Student: How does a binder grip a largely helical surface where methionine and leucine lie among charged side chains? It has to cover the greasy parts without burying charges unpaired. The target is a MarR family EPS-associated transcriptional regulator: MSRPGTGPSQEIHLQVLRTIEARPDVTQRQLAQELGVSLGKTNYCLRALIDRGWVKANNFKNSNNKAAYTYLLTPKGMEEKAKITMKFLRKKMAEYEQLRAEIEDLGREVKRTHGGEHMTDSRHE

The starting minibinder has 64 residues: QDFADILELLEEYIDKDAELAYEAAIRENGEDDEETRETVANFFKNILEEFDEFVEEFLRRLRR

A model of the two together, with the target as the first chain:
């Protein structure tokens, strides 16, 4: 699988943080489904965020006396979410710029070969 | 979709996150003071300013 150094692990962390912010009572199973990863990977990521102090788990009992959890972002977690969001956006915008440049380059190649270079293709053996 | 419109939505998103971060700080520490509010607000403001500078340079490059 890809190296976790920059994009994939930060993207997963961002998705976890965003999901928890929107739905504090999400289960780990539901979160794993949304992330498209295993329950074990989800648990690992969530524990890492808790160990960093970005997330707190709040345990309580529901009306059936079964343990349930809510997750809350700490102030540090909110700050780190913002940092990762901006970093992710910068990365995606840079990727867009590169893709646009590549498309423009291909477009110039097509116009050059289509607009007149067709007549001179025999120059290339 | 216009990048200027995306910036406006992002500013609203970050302002909401700053408010939520302040509420979390009150909940965690019980502090409800101006220093804490300003510290959180300044942190998010600086992130937005850095991002705004990046977007302006990005848009200049796209005009080429």
């Amino acid at each position: 699988m890809s190296r976790p150094g920059t994009g994939p692990s930060q993207e997963i962390h961002l998705q976890v943080l965003r999901t928890i912010e929107a739905r504090p009572d999400v289960t780990q199973r539901q979160l794993a489904q949304e992330l498209g990863v295993s329950l074990g990977k989800t648990n690992y990521c969530l524990r890492a965020l808790i160990d960093r102090g970005w997330v707190k788990a709040n345990n309580f009992k529901n009306s059936n006396n079964k343990a349930a959890y809510t997750y809350l972002l700490t102030p540090k977690g909110m700050e780190e979410k913002a940092k990762i969001t901006m970093k992710f956006l910068r990365k995606k915008m840079a990727e867009y710029e590169q893709l646009r440049a590549e498309i423009e380059d291909l477009g110039r190649e097509v116009k050059r070969t289509h607009g007149g270079e067709h007549m001179t293709d025999s120059r290339h053996e | 979709q216009d990048f200027a419109d995306i910036l406006e939505l992002l500013e609203e998103y970050i302002d909401k996150d700053a408010e939520l971060a302040y509420e979390a700080a009150i909940r965690e520490n019980g502090e409800d003071d101006e220093e804490t509010r300003e510290t959180v607000a300044n942190f998010f403001k600086n992130i937005l300013e850095e991002f705004d500078e990046f977007v302006e340079e990005f848009l200049r490059r796209l005009r080429r």

Tutor: Every structure here, and every gain, loss or tie in binding, is a computational estimate rather than a measurement.

Student: True or false: swapping the binder's I to P at position 47 and F to W at position 51 weakens binding.

Tutor: True, it is predicted to bind less well. Neither design has a reliable placement on the target. Proline may disrupt the second helix, but the swaps aren't separated.

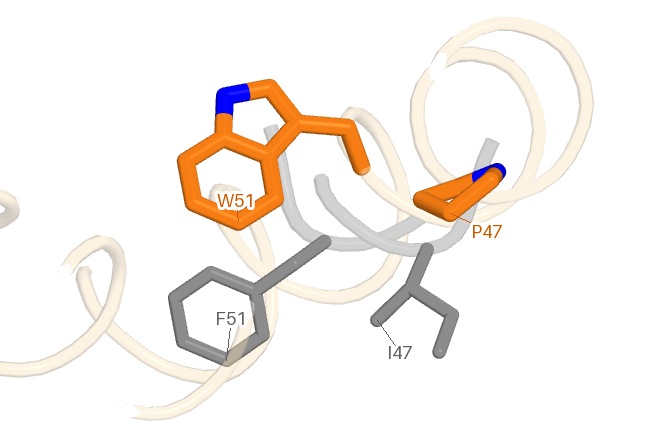
I to P at position 47 and F to W at position 51, with old side chains gray, new ones orange, and target residues, when near enough to appear, blue. Here and below, any dashes link polar atoms that lie close in one sampled model; the description keeps to bonds found in a majority of the models.

Student: What is expected from I to K at position 14 with L to A at position 62?

Tutor: Likely weaker binding than the start. Both remove branched hydrophobic side chains, but no dependable contacts explain the loss.

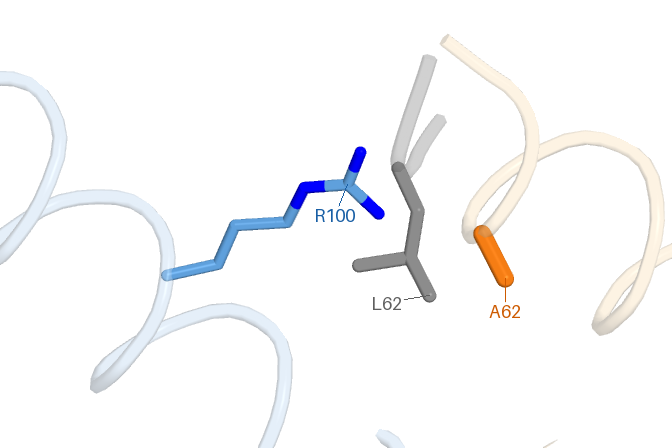
L to A at position 62, with target R100.

Student: Would A to F at position 21 with L to M at position 62 mature affinity?

Tutor: No, predicted affinity erodes. The placement remains uncertain, and so does the cause.

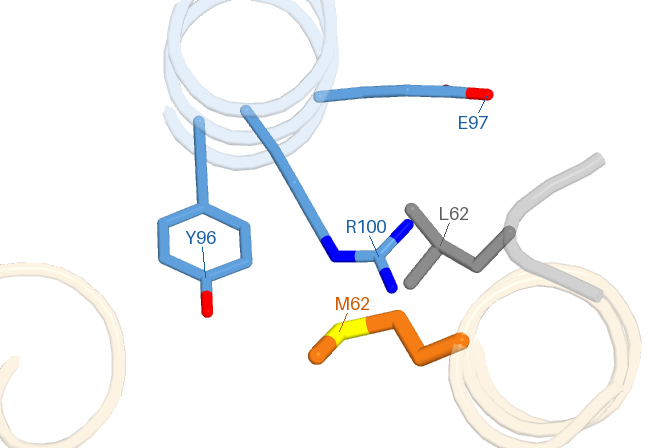
L to M at position 62, with target Y96, E97 and R100.

Student: Is F to D at position 3 bad news?

Tutor: Yes, for predicted binding. The first helix trades a ring for a charge, with no trustworthy contacts to interpret.

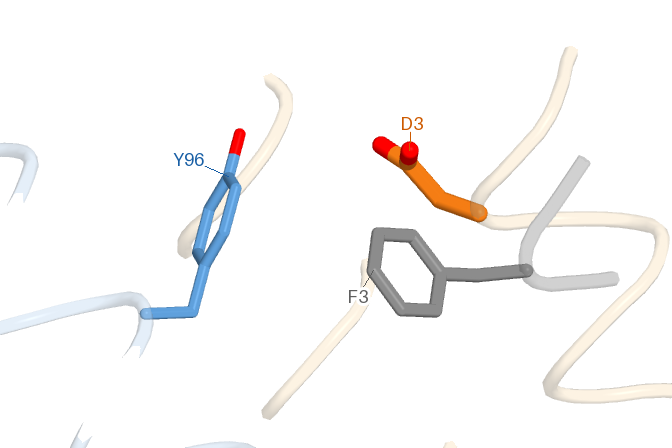
F to D at position 3, with target Y96.

Student: True or false: F to Q at position 58 weakens binding.

Tutor: True, as modelled. Losing a hydrophobic ring may matter, though the pose is unresolved. The start remains the template, our best design so far.

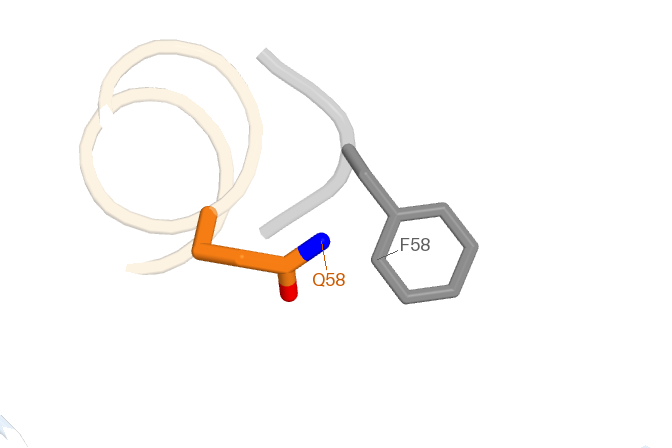
F to Q at position 58.

Student: What is expected from T to R at position 39?

Tutor: Likely improved binding, so this becomes the template. A credible pose emerges, with binder R39, on the second helix, grazing target E79. Opposite charges may help, but so faint a contact hardly explains the gain.

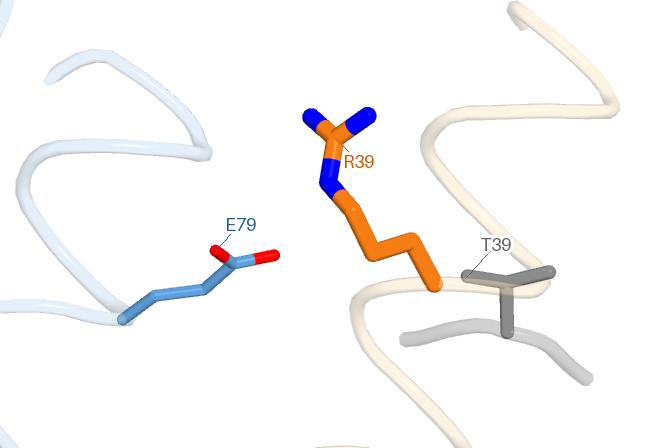
T to R at position 39, with target E79.

Student: Would Y to W at position 13, A to N at position 24 and F to K at position 58 mature affinity?

Tutor: No, computed affinity falls. In the template, binder Y13 brushes target R18, E21 and K81, binder A24 rests on target P75, and binder F58 covers target M93, Y96 and E97. The variant has no clear placement, perhaps because polar groups replace nonpolar packing.

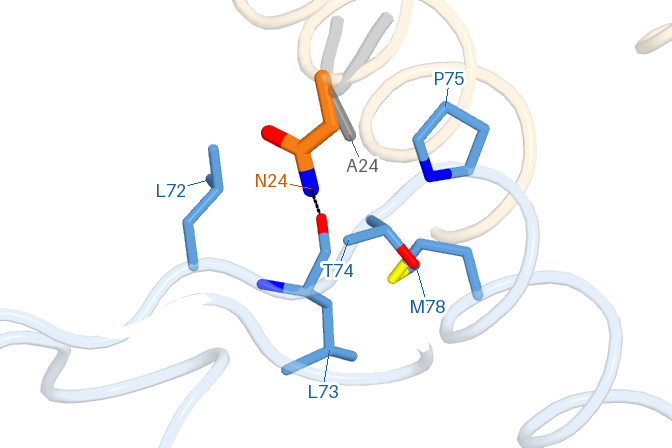
A to N at position 24, with target P75 and M78.

Student: Are R to Y at position 39, F to M at position 44 and F to L at position 58 bad news?

Tutor: Yes, predicted binding drops sharply and the pose becomes uncertain. The helpful arginine goes, along with binder F44's ring against target E79 and A82, and binder F58's ring. No single swap can be blamed.

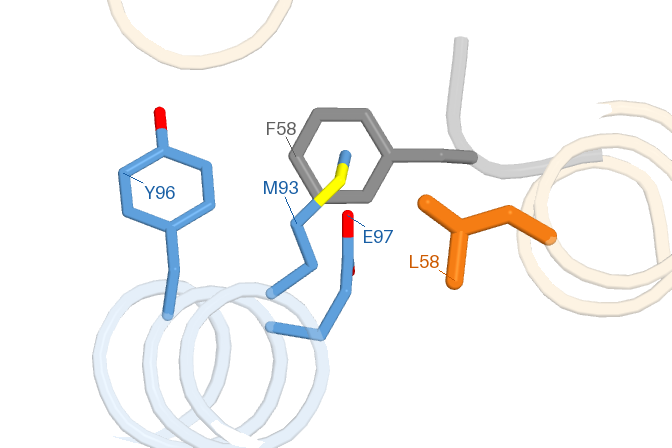
F to L at position 58, with target M93, Y96 and E97.

Student: True or false: L to W at position 62 weakens binding.

Tutor: True, in this template's prediction. Binder L62 lies against target Y96 and R100, with a backbone hydrogen bond to the latter. The variant cannot be placed reliably, leaving the reason open.

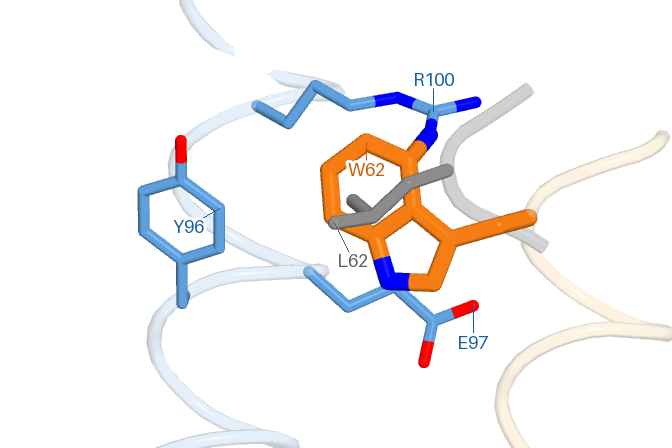
L to W at position 62, with target Y96, E97 and R100.

Student: What is expected from F to H at position 58 with R to K at position 61?

Tutor: Likely impaired binding, with no settled pose. Binder R61 forms a salt bridge with target E97, which binder F58 also touches. Lysine keeps the charge with less reach, and histidine is more polar than phenylalanine; either could matter.

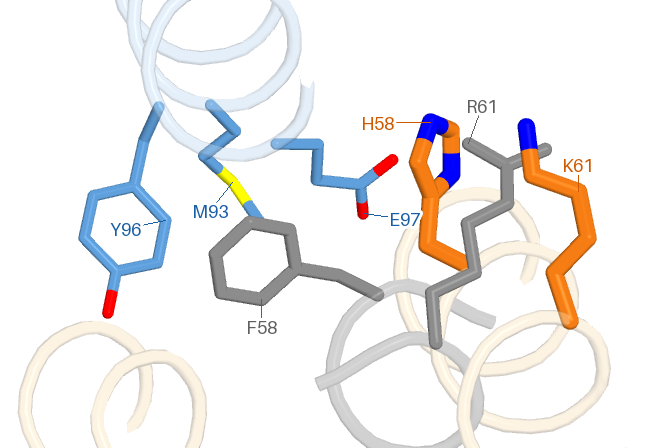
F to H at position 58 and R to K at position 61, with target M93, Y96 and E97.

Student: Would E to D at position 28, F to H at position 44 and L to V at position 62 mature affinity?

Tutor: No, predicted affinity erodes badly. Binder E28 pairs with target K56 and leans on target P75. Shortening it while altering the packing residues at binder positions 44 and 62 may loosen several footholds, though the new contacts are unknown.

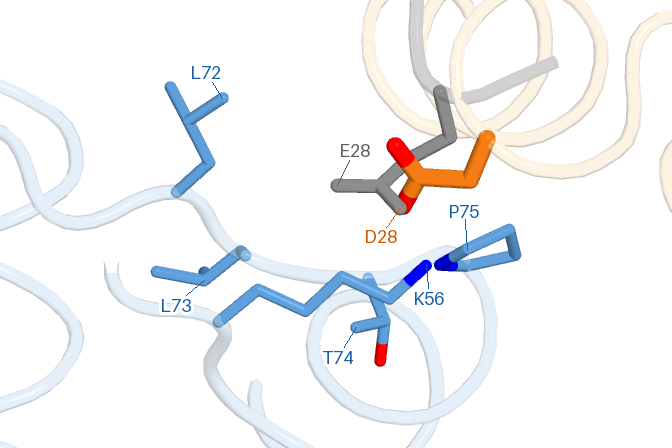
E to D at position 28, with target K56 and P75.

Student: Is F to D at position 58 bad news?

Tutor: Yes, modelled binding is far worse, with no dependable pose. Aspartate probably covers target M93 and Y96 poorly and repels target E97. Every replacement here, alone or accompanied, comes with a loss, suggesting that the large nonpolar ring matters.

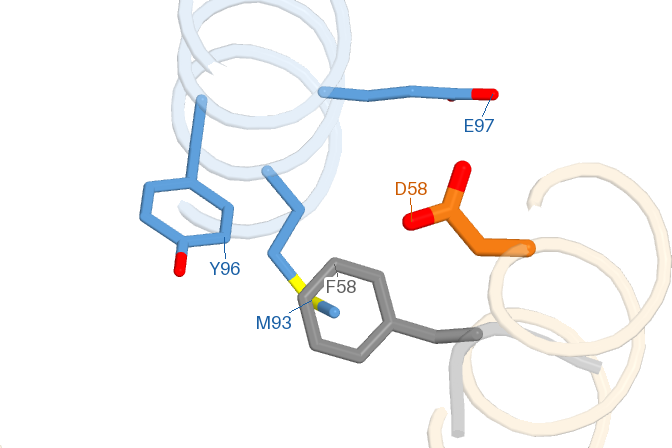
F to D at position 58, with target M93, Y96 and E97.

Student: True or false: L to K at position 20 weakens binding.

Tutor: False; it is predicted to bind about as well. Either side chain meets target E21 and M78 from the first helix. Lysine adds a salt bridge to that glutamate, but binder R27 loses contact with target L72, possibly offsetting it. The template keeps leucine.

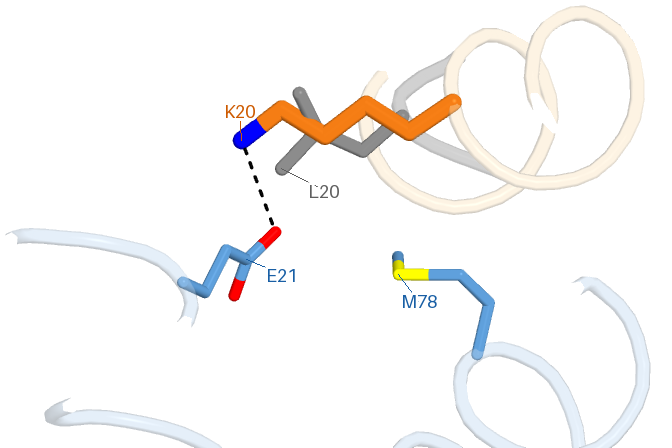
L to K at position 20, with target E21 and M78.

Student: What is expected from F to Y at position 43?

Tutor: Likely much weaker binding. Binder F43 nestles against target E79 and K83, and adding just a hydroxyl leaves no convincing pose. Perhaps that group lacks room or a hydrogen-bond partner.

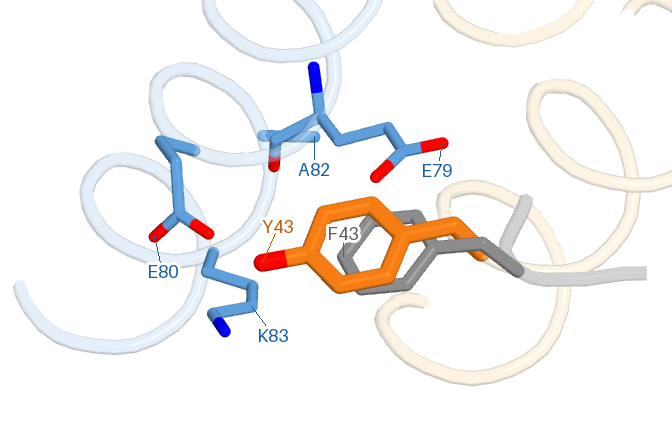
F to Y at position 43, with target E79, E80, A82 and K83.

Student: Would L to V at position 10 with E to Q at position 28 mature affinity?

Tutor: Yes, predicted affinity rises greatly, and both swaps join the template. On the first helix, position 10 shifts from target L89 to M86. Position 28 trades its salt bridge with target K56 and contact with P75 for a hydrogen bond to target L73's backbone; glutamine can donate one, unlike charged glutamate.

Binder Y13 gains contacts with target T85 and M86, and binder I47 with target K83, while binder D17, L20 and R27 each lose some packing. The binder may be settling differently, but neither swap earns sole credit.

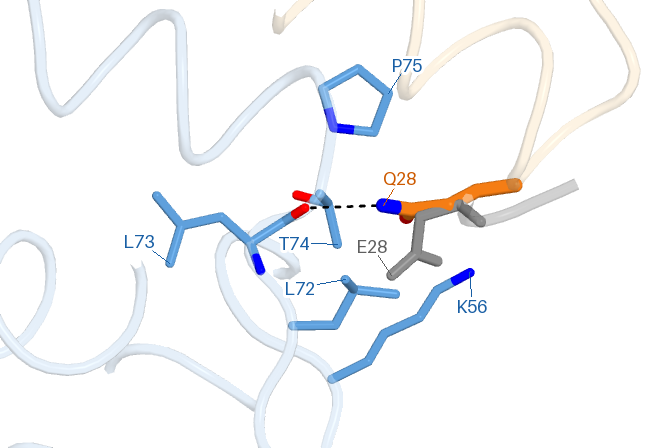
E to Q at position 28, with target K56, L72, L73 and P75.

Student: Are Y to F at position 13, I to L at position 47 and L to W at position 62 bad news?

Tutor: No, they are good news for predicted binding, and all are kept. Position 13 gives up hydrogen bonds to target K81 and T85, but adds target A82 to its packing against T85 and M86. Position 47 keeps target A82 and K83 and loses M86. Binder W62 retains leucine's contacts and adds target E97. Elsewhere, binder F58 exchanges target Y96 for E97, and binder L20 leaves target M78.

Tryptophan alone fares worse in the earlier template, so either its effect depends on context or its companions outweigh it.

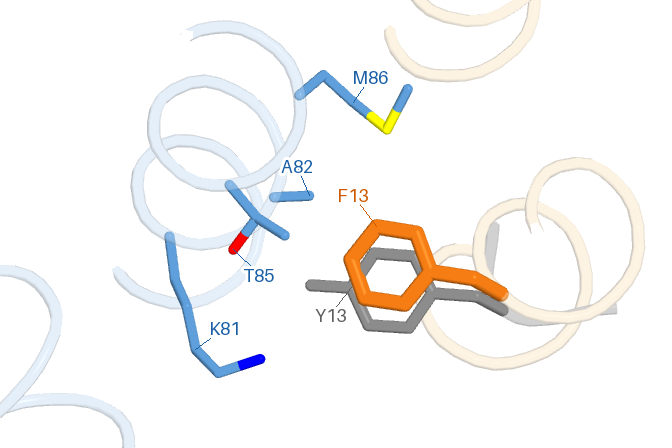
Y to F at position 13, with target K81, A82, T85 and M86.

Student: Which design is best overall?

Tutor: That one, which is confidently placed and predicted to bind far better than the start. It carries V10, F13, Q28, R39, L47 and W62: QDFADILELVEEFIDKDAELAYEAAIRQNGEDDEETRERVANFFKNLLEEFDEFVEEFLRRWRR

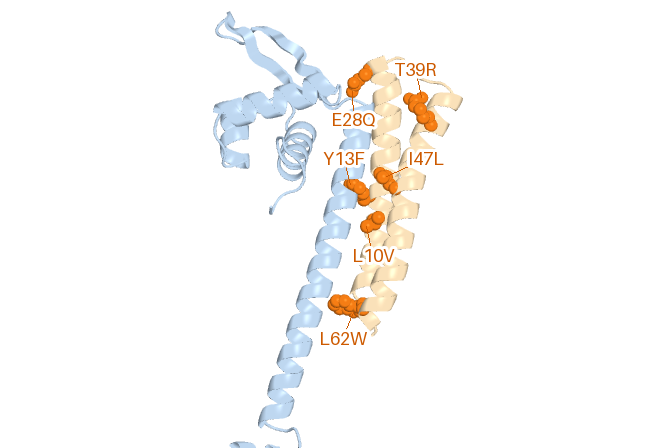
The final complex, with the target pale blue, the binder pale orange and side chains differing from the start as orange spheres.

Student: What does this target want from a binder?

Tutor: The predictions favor nonpolar cover along its helix. Binder V10, F13 and I14 gather around target M86; binder F43, F44 and L47 cover target E79, A82 and K83; and binder F3, F51, F54 and F58 surround target M93. Small binder alanines at 21, 24 and 25 fit against target P75 and M78, while binder W62 meets target Y96 and R100.

Polar links complete the favored interface: binder Q28 to target L73's backbone, binder D17 to target K81, and binder R61 to target E97.

Single swaps most clearly support arginine at binder position 39 and phenylalanine at 43 and 58. The predictions argue against a hydroxyl on the ring at 43, polar or charged replacements at 58, and aspartate at 3, and they do not reward every added salt bridge.